Researcher: The target is the Mth938-like domain-containing protein, with this sequence: MNTGIEIREAHFPGRAPIDAYGNGGFRFAEMSHRGSLLCLPSGVHGWEPAQPPLLTVNDLELILEQASDIEILLVGTGMDLRRIPEDVKAILREHRITSDPMSTGAAVRTYNVLLAEDRAVAAALIAVE

The starting nanobody, numbered sequentially along its chain, is: QVQLQESGGGLVQAGGSLRLSCAASGNISNIIRMGWYRQAPGKERELVAGILLERYPKYADSVKGRFTISRDNAKNTVYLQMNSLKPEDTAVYYCAVKLPRPRGSTRRLVYWGQGTQVTVSS

A model of the two together, with the target as the first chain:
């Protein structure tokens, strides 16, 4: 039965470390993706960041749906640090998700470390060069 | 568990108005989205309007400007104000709520009401 509920499929079901980044994309799970990524417990999803608020309403719904498995959301904001809108941070905090903005490279490295430690981490990664 | 009770459906002339209500009860403290879907005979169920948290309404293109979704946190109730109704709006309207998945689960938690009939005569 078609429920009419919007379904957002992942490029890769489940979690994977990010093996490389650059040239406008990422490599993970022996795959390449051109563009930005939203790395969630549900999978590694393609992402179209908004200018502000980086996360769209659809992105927030997908994240909040999985909030029980996310303690920290790393936000790789590109080459330079950019702030997360305060209302987005407040919403995430209400659902016990700490948001931590940084450069995309720092976010990838931190994500891989926390994932290897089996931490409840997610990442929203803006693609660079 | 979550229980949903729809009300406010009925028969109305084209151009008229109806207000649907859906009251949620049970384990409802962390509902992230409430919304309305509809299904006409022979058609697939489609989104009419949804509201994320209490802040971000979303509407199907066919109802924008005519329908308004709102949520009353104190009553855990979502409303759909339907104005300028058309025969094409005739359908069974279903309330739905989405909760976060339990830790470690891959199963989406969506609860549905039983539906309320809306009939718009020409």

Modeller: Every gain, loss or lack of change described here, like every structure, is a computational estimate and not a measurement.

Researcher: What does R103P in the binder's CDR3 do?

Modeller: Computed binding goes down. R103 rests against target S68 and hydrogen-bonds to its backbone. Proline cannot donate a hydrogen bond and restricts the loop, either of which may matter, but the mutant has no reliable pose to inspect.

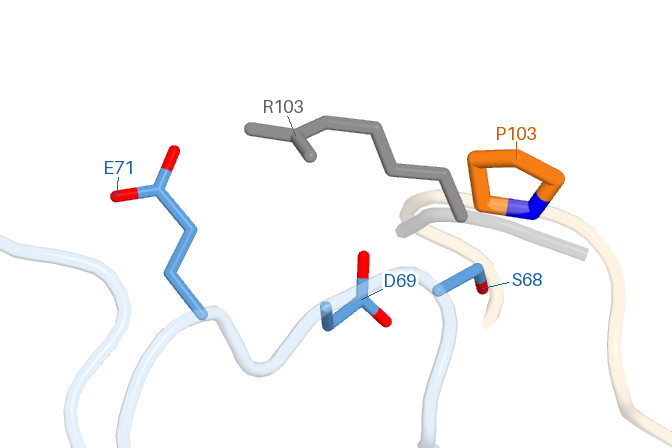
R103P near target S68, D69 and E71, with the old side chain gray, the new one orange and target residues blue. The close-ups each come from a single predicted structure, whose polar contacts are dashed; a bond that most other predictions lack is treated as absent in the text.

Researcher: What about R55L/R103T/R108Y?

Modeller: It is a much poorer predicted binder. In the starting design, R55 in CDR2 and R108 in CDR3 form salt bridges with target E94 and E65 respectively, while R103 meets target S68. The new contacts are uncertain, but removing three positive charges plausibly suits this acidic surface badly.

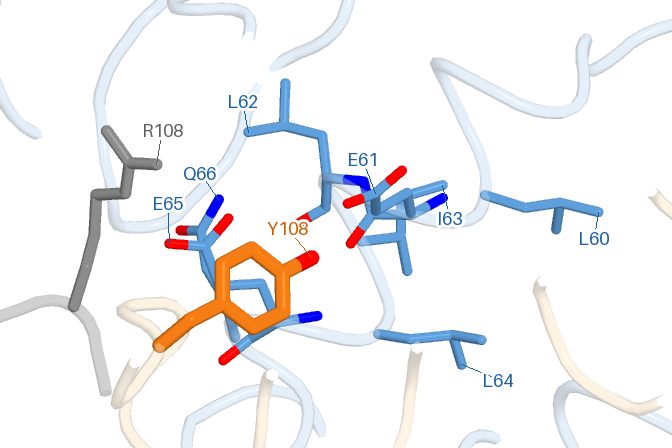
R108Y overlaid on the earlier design's pose, beside target residues L60 to Q66.

Researcher: And R33E/L53R/P100S, with one swap in each CDR?

Modeller: The modelled interface deteriorates, leaving no dependable pose. Binder R33 pairs with target E61, L53 lies against target L64, and P100 only grazes the surface. Charge repulsion at 33 or a charge on a hydrophobic patch at 53 could each be responsible.

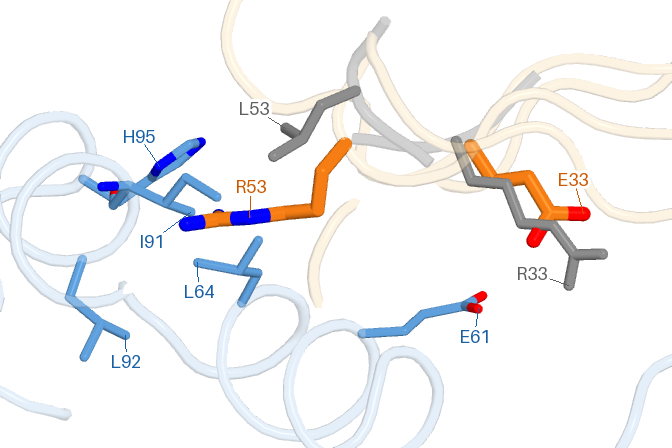
L53R and R33E overlaid on the earlier design's pose, near target E61, L64, I91 and H95.

Researcher: How does I32G/L53I/K98A fare?

Modeller: Computed binding goes down sharply. I32 in CDR1 covers target L64 and E65, L53 also meets that leucine, and K98 in CDR3 bridges to target E61 and E65. Glycine and alanine would give up packing and charge pairing, although the mutant cannot be placed well enough to check.

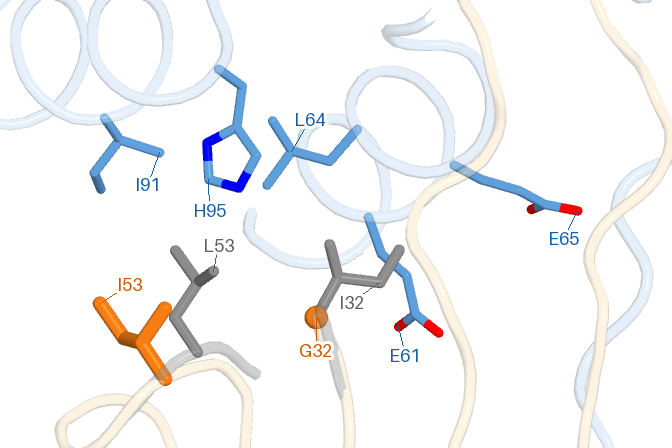
L53I and I32G overlaid on the earlier design's pose, near target L64, E65, I91 and H95.

Researcher: What happens with R33S/R103P/G104L?

Modeller: This is a better predicted binder and becomes the running best. S33 replaces the salt bridge to target E61 with a hydrogen bond, P103 only brushes target S68 and D69, and L104 keeps a backbone hydrogen bond to that aspartate. The pose shifts, adding packing of binder L53, K98 and R101 against target H95, E61 and S42 respectively. Binder R55 leaves target I91, and R101 loses its bond to target S68. This mutant alone cannot say which swap helps.

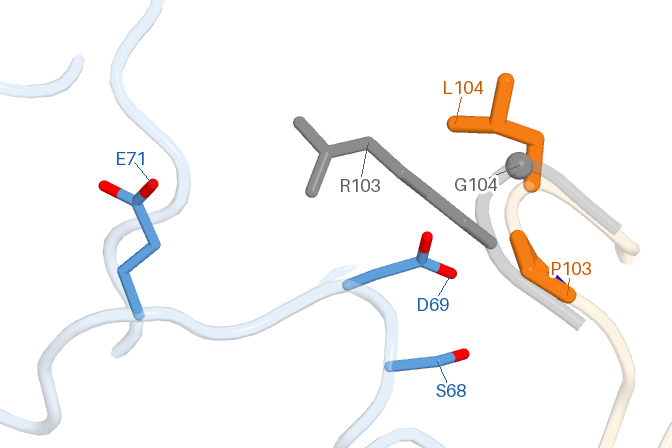
R103P and G104L beside target S68, D69 and E71.

Researcher: On that background, what does L53I/R108K/V110M do?

Modeller: The modelled interface deteriorates greatly. Binder L53 contacts target L64, I91 and H95, R108 pairs with target E9 and E65, and V110 in CDR3 bonds backbone to backbone with target I5. The swaps preserve charge and hydrophobic character, so shape may matter, but no trustworthy pose shows how.

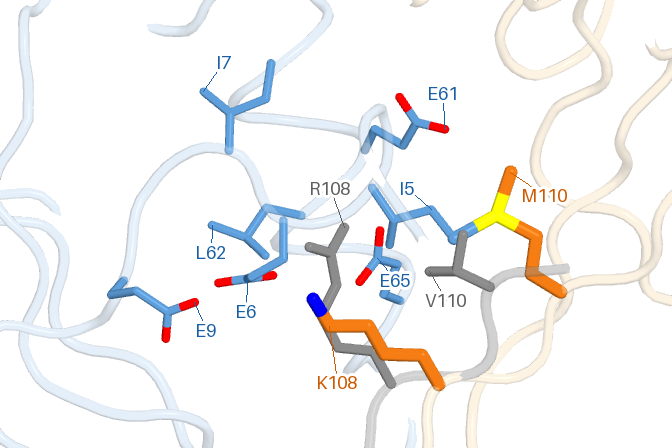
R108K and V110M near target I5, E9, L62 and E65.

Researcher: What about L52F/P102G/R108H?

Modeller: It makes a far poorer predicted binder, with an unresolved placement. L52 in CDR2 sits against target V57 and E61, where phenylalanine may be too bulky. P102 hardly contacts the target, though glycine could loosen CDR3. Histidine at 108 is shorter and mostly uncharged, so it probably cannot keep arginine's salt bridges.

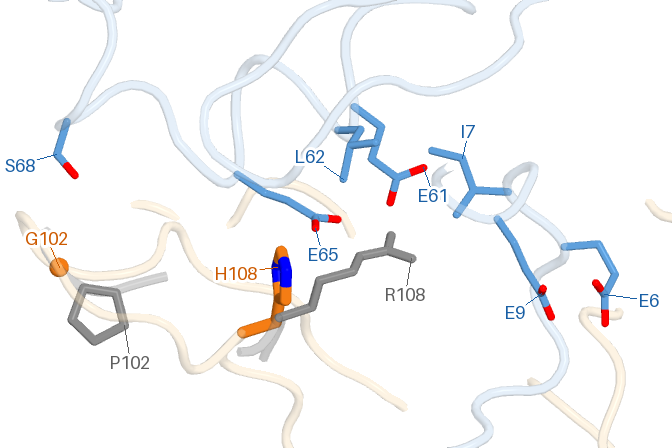
R108H and P102G near target E9, L62, E65 and S68.

Researcher: And V110P by itself?

Modeller: Computed binding goes down. V110 shares a backbone hydrogen bond with target I5, whereas proline makes no lasting contact, perhaps because it lacks an amide hydrogen. The pose also moves, and binder L53 comes away from target H95.

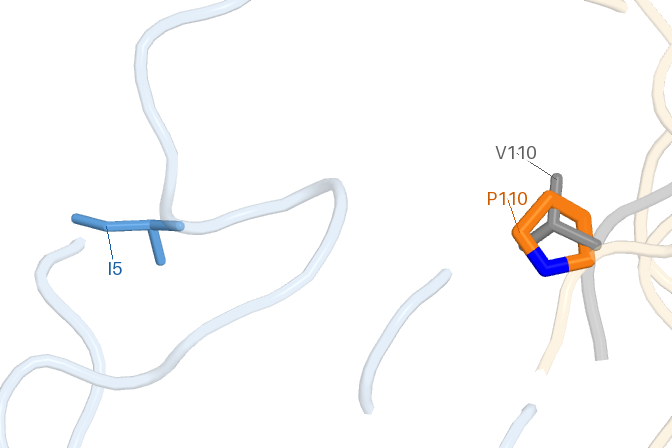
V110P beside target I5.

Researcher: How does S33R/E54G/R101P compare?

Modeller: The modelled interface deteriorates badly, and its geometry becomes uncertain. Binder S33 bonds to target E61, while E54 in CDR2 has no stable partner. R101 has several on the target: it packs against S42 and Q66, hydrogen-bonds to Q66, pairs with D69 and shares a backbone bond with E65. The swaps at 33 and 101 are therefore both suspects.

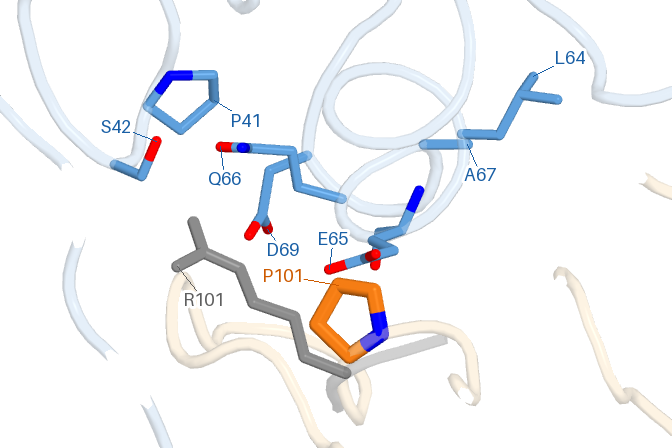
R101P overlaid on the earlier design's pose, near target S42, E65, Q66 and D69.

Researcher: What does R101P do alone?

Modeller: Computed binding goes down steeply, so this swap is damaging without the other two. No reliable pose emerges, but proline offers neither arginine's long, charged side chain nor its backbone amide hydrogen, so it probably dismantles the network around target E65, Q66 and D69.

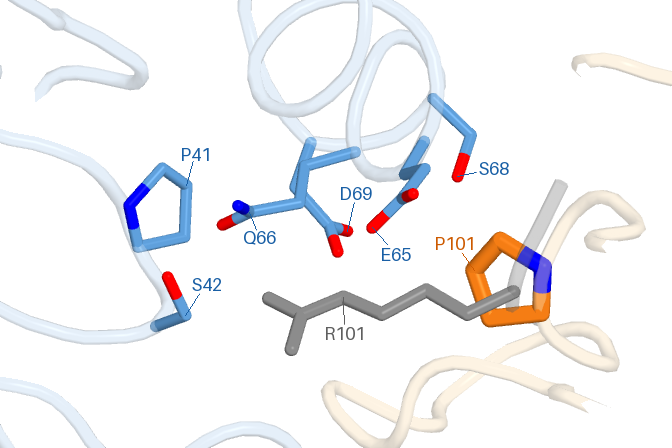
R101P beside target S42, E65, Q66, S68 and D69.

Researcher: What about the reversion P103R?

Modeller: Computed binding goes up, and the swap joins the running best. Where proline only skims the surface, R103 packs against target S68 and makes a backbone hydrogen bond to it. Binder R101 regains its own bond to that serine while leaving target S42. Arginine thus beats proline on two backgrounds, suggesting that the earlier triple mutant gains despite R103P.

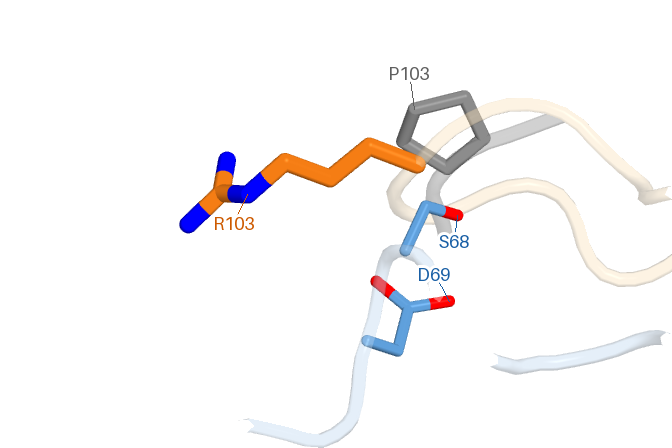
P103R beside target S68 and D69.

Researcher: And P100A, in the same loop?

Modeller: It is a better predicted binder and is carried forward. Both residues only graze target L64 and E65. Binder R101 loses its salt bridge to target D69, and framework W112 loses contact with target T3, so the contacts do not explain the gain.

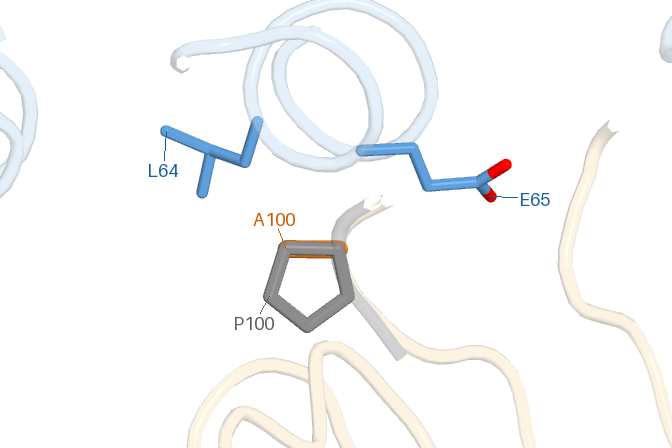
P100A beside target L64 and E65.

Researcher: What comes of R101Q/L104M/R108L?

Modeller: A much poorer predicted binder, with no settled pose. Binder R101 engages target E65, Q66 and S68, while R108 lies on target L62 and pairs with E65. Losing both charges is a plausible cause. L104 bonds to target D69 through its backbone, which methionine could in principle do too.

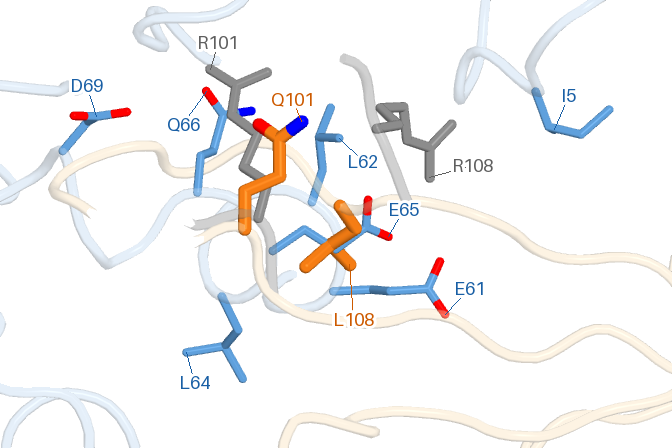
R101Q and R108L overlaid on the earlier design's pose, near target L62, E65, Q66 and D69.

Researcher: What does Y56F in CDR2 do?

Modeller: Computed binding goes down a long way. Only a hydroxyl is removed, and either ring rests on target V57 and I91, so the local contacts offer no explanation. Elsewhere, binder L52 gains target L60, and K58 gains target N58 and E61. Binder L53, K98 and R108 lose packing against target I91, E65 and L62 respectively, which may outweigh those gains.

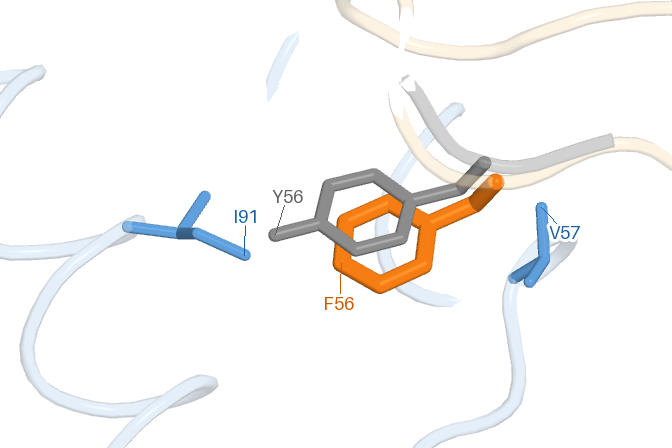
Y56F beside target V57 and I91.

Researcher: And L53P?

Modeller: The modelled interface deteriorates. Leucine covers target L64, I91 and H95, while proline holds no steady contact. In the shifted pose, binder L52, Y56 and K58 pick up target L60, D87 and V57 respectively, but R103 loses its bond to target S68 and R108 leaves target L62. The new contacts apparently fail to compensate.

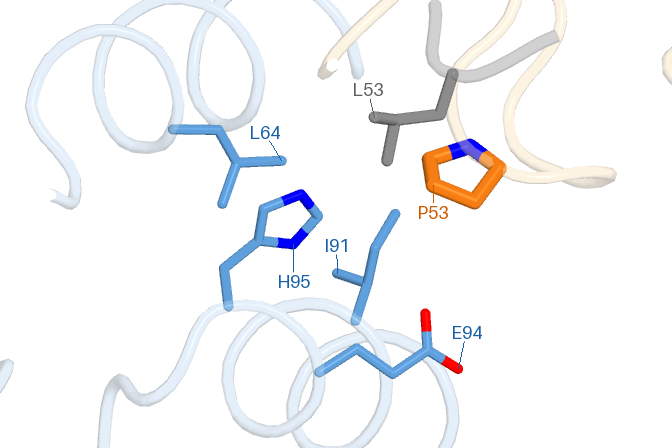
L53P near target L64, I91, E94 and H95.

Researcher: How does S33R fare on its own?

Modeller: It is a far poorer predicted binder. Arginine replaces serine's hydrogen bond to target E61 with packing and a salt bridge, and binder K98 gains a bridge to target E65. However, binder I32 and R108 both lose that second glutamate, and R108 also loses target L62. The larger residue seems to gain its contact at the expense of others.

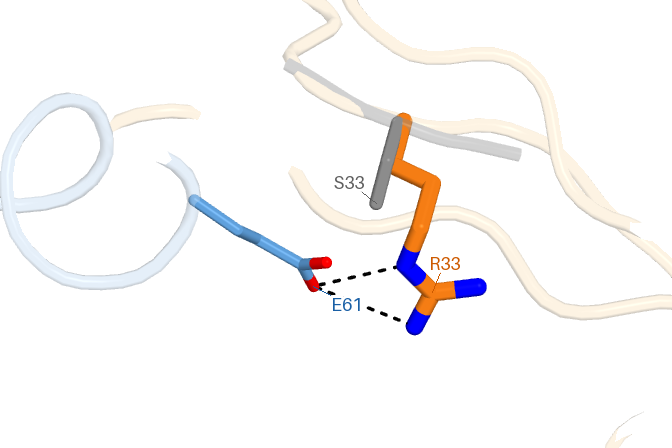
S33R beside target E61.

Researcher: What about L52I/L53G/Y56F, all in CDR2?

Modeller: The modelled interface improves, making this the running best. The pose shifts and G53 scarcely reaches target I91, but I52 adds target L60, L64 and I91 to leucine's contacts with V57 and E61. F56 now lies against target L60, D87, V88 and I91. Binder I32 gains target H95, and framework Y37 gains target G4 and I5. Lost are the R55 salt bridge to target E94, K98 packing against target E65 and the R103 bond to target S68.

Since Y56F alone is harmful, the swaps may depend on one another. Perhaps glycine makes room for its neighbours to take over the hydrophobic patch, but no single swap can be credited.

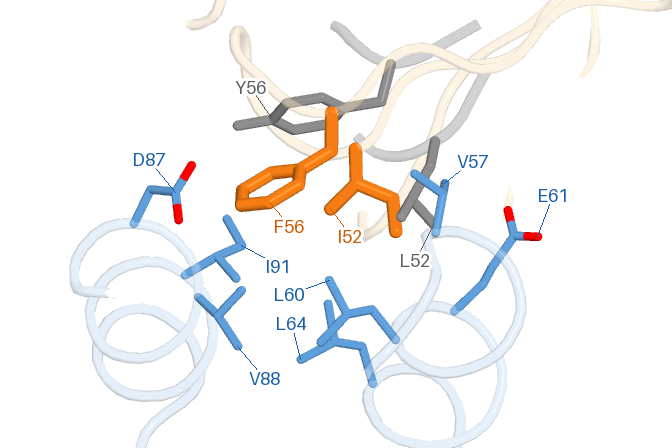
L52I and Y56F among target V57, L60, E61, L64, D87, V88 and I91.

Researcher: Which design is best overall?

Modeller: The one carrying R33S/L52I/L53G/Y56F/P100A/G104L. It is a far better predicted binder than the start, and its interface is modelled with confidence. Its sequence is: QVQLQESGGGLVQAGGSLRLSCAASGNISNIISMGWYRQAPGKERELVAGIIGERFPKYADSVKGRFTISRDNAKNTVYLQMNSLKPEDTAVYYCAVKLARPRLSTRRLVYWGQGTQVTVSS

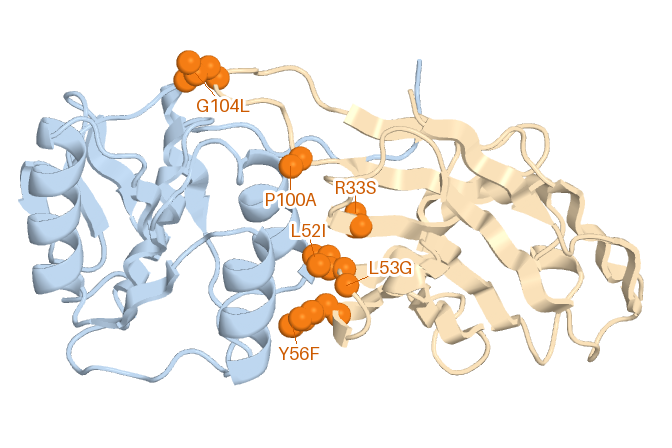
The whole final complex, with the target pale blue, the binder pale orange and side chains that differ from the start as orange spheres.

Researcher: What does this target want from a binder?

Modeller: The predictions favor hydrophobic cover over the target's helical patch of V57, L60, L64, V88 and I91. Binder I32, I52 and F56 supply it, with the last two supported only as a set with G53.

Along the target's acidic stretch, they favor well-placed positive side chains: binder K58 and K98 at target E61, R108 at target E65, and R101 along target E65 to S68. Binder position 33 does better with a small hydrogen-bonding serine than with arginine, and alanine beats proline at 100. Binder Y37, E44, R45, V110 and W112 hold the target's N2 to I5 segment, mostly by packing.

The predictions argue against proline at binder positions 53, 101, 103 and 110, and against Y56F in isolation. Every mutant replacing R108 also fares much worse, though always alongside other swaps. An extra salt bridge is not necessarily a gain in computed binding when it costs contacts elsewhere.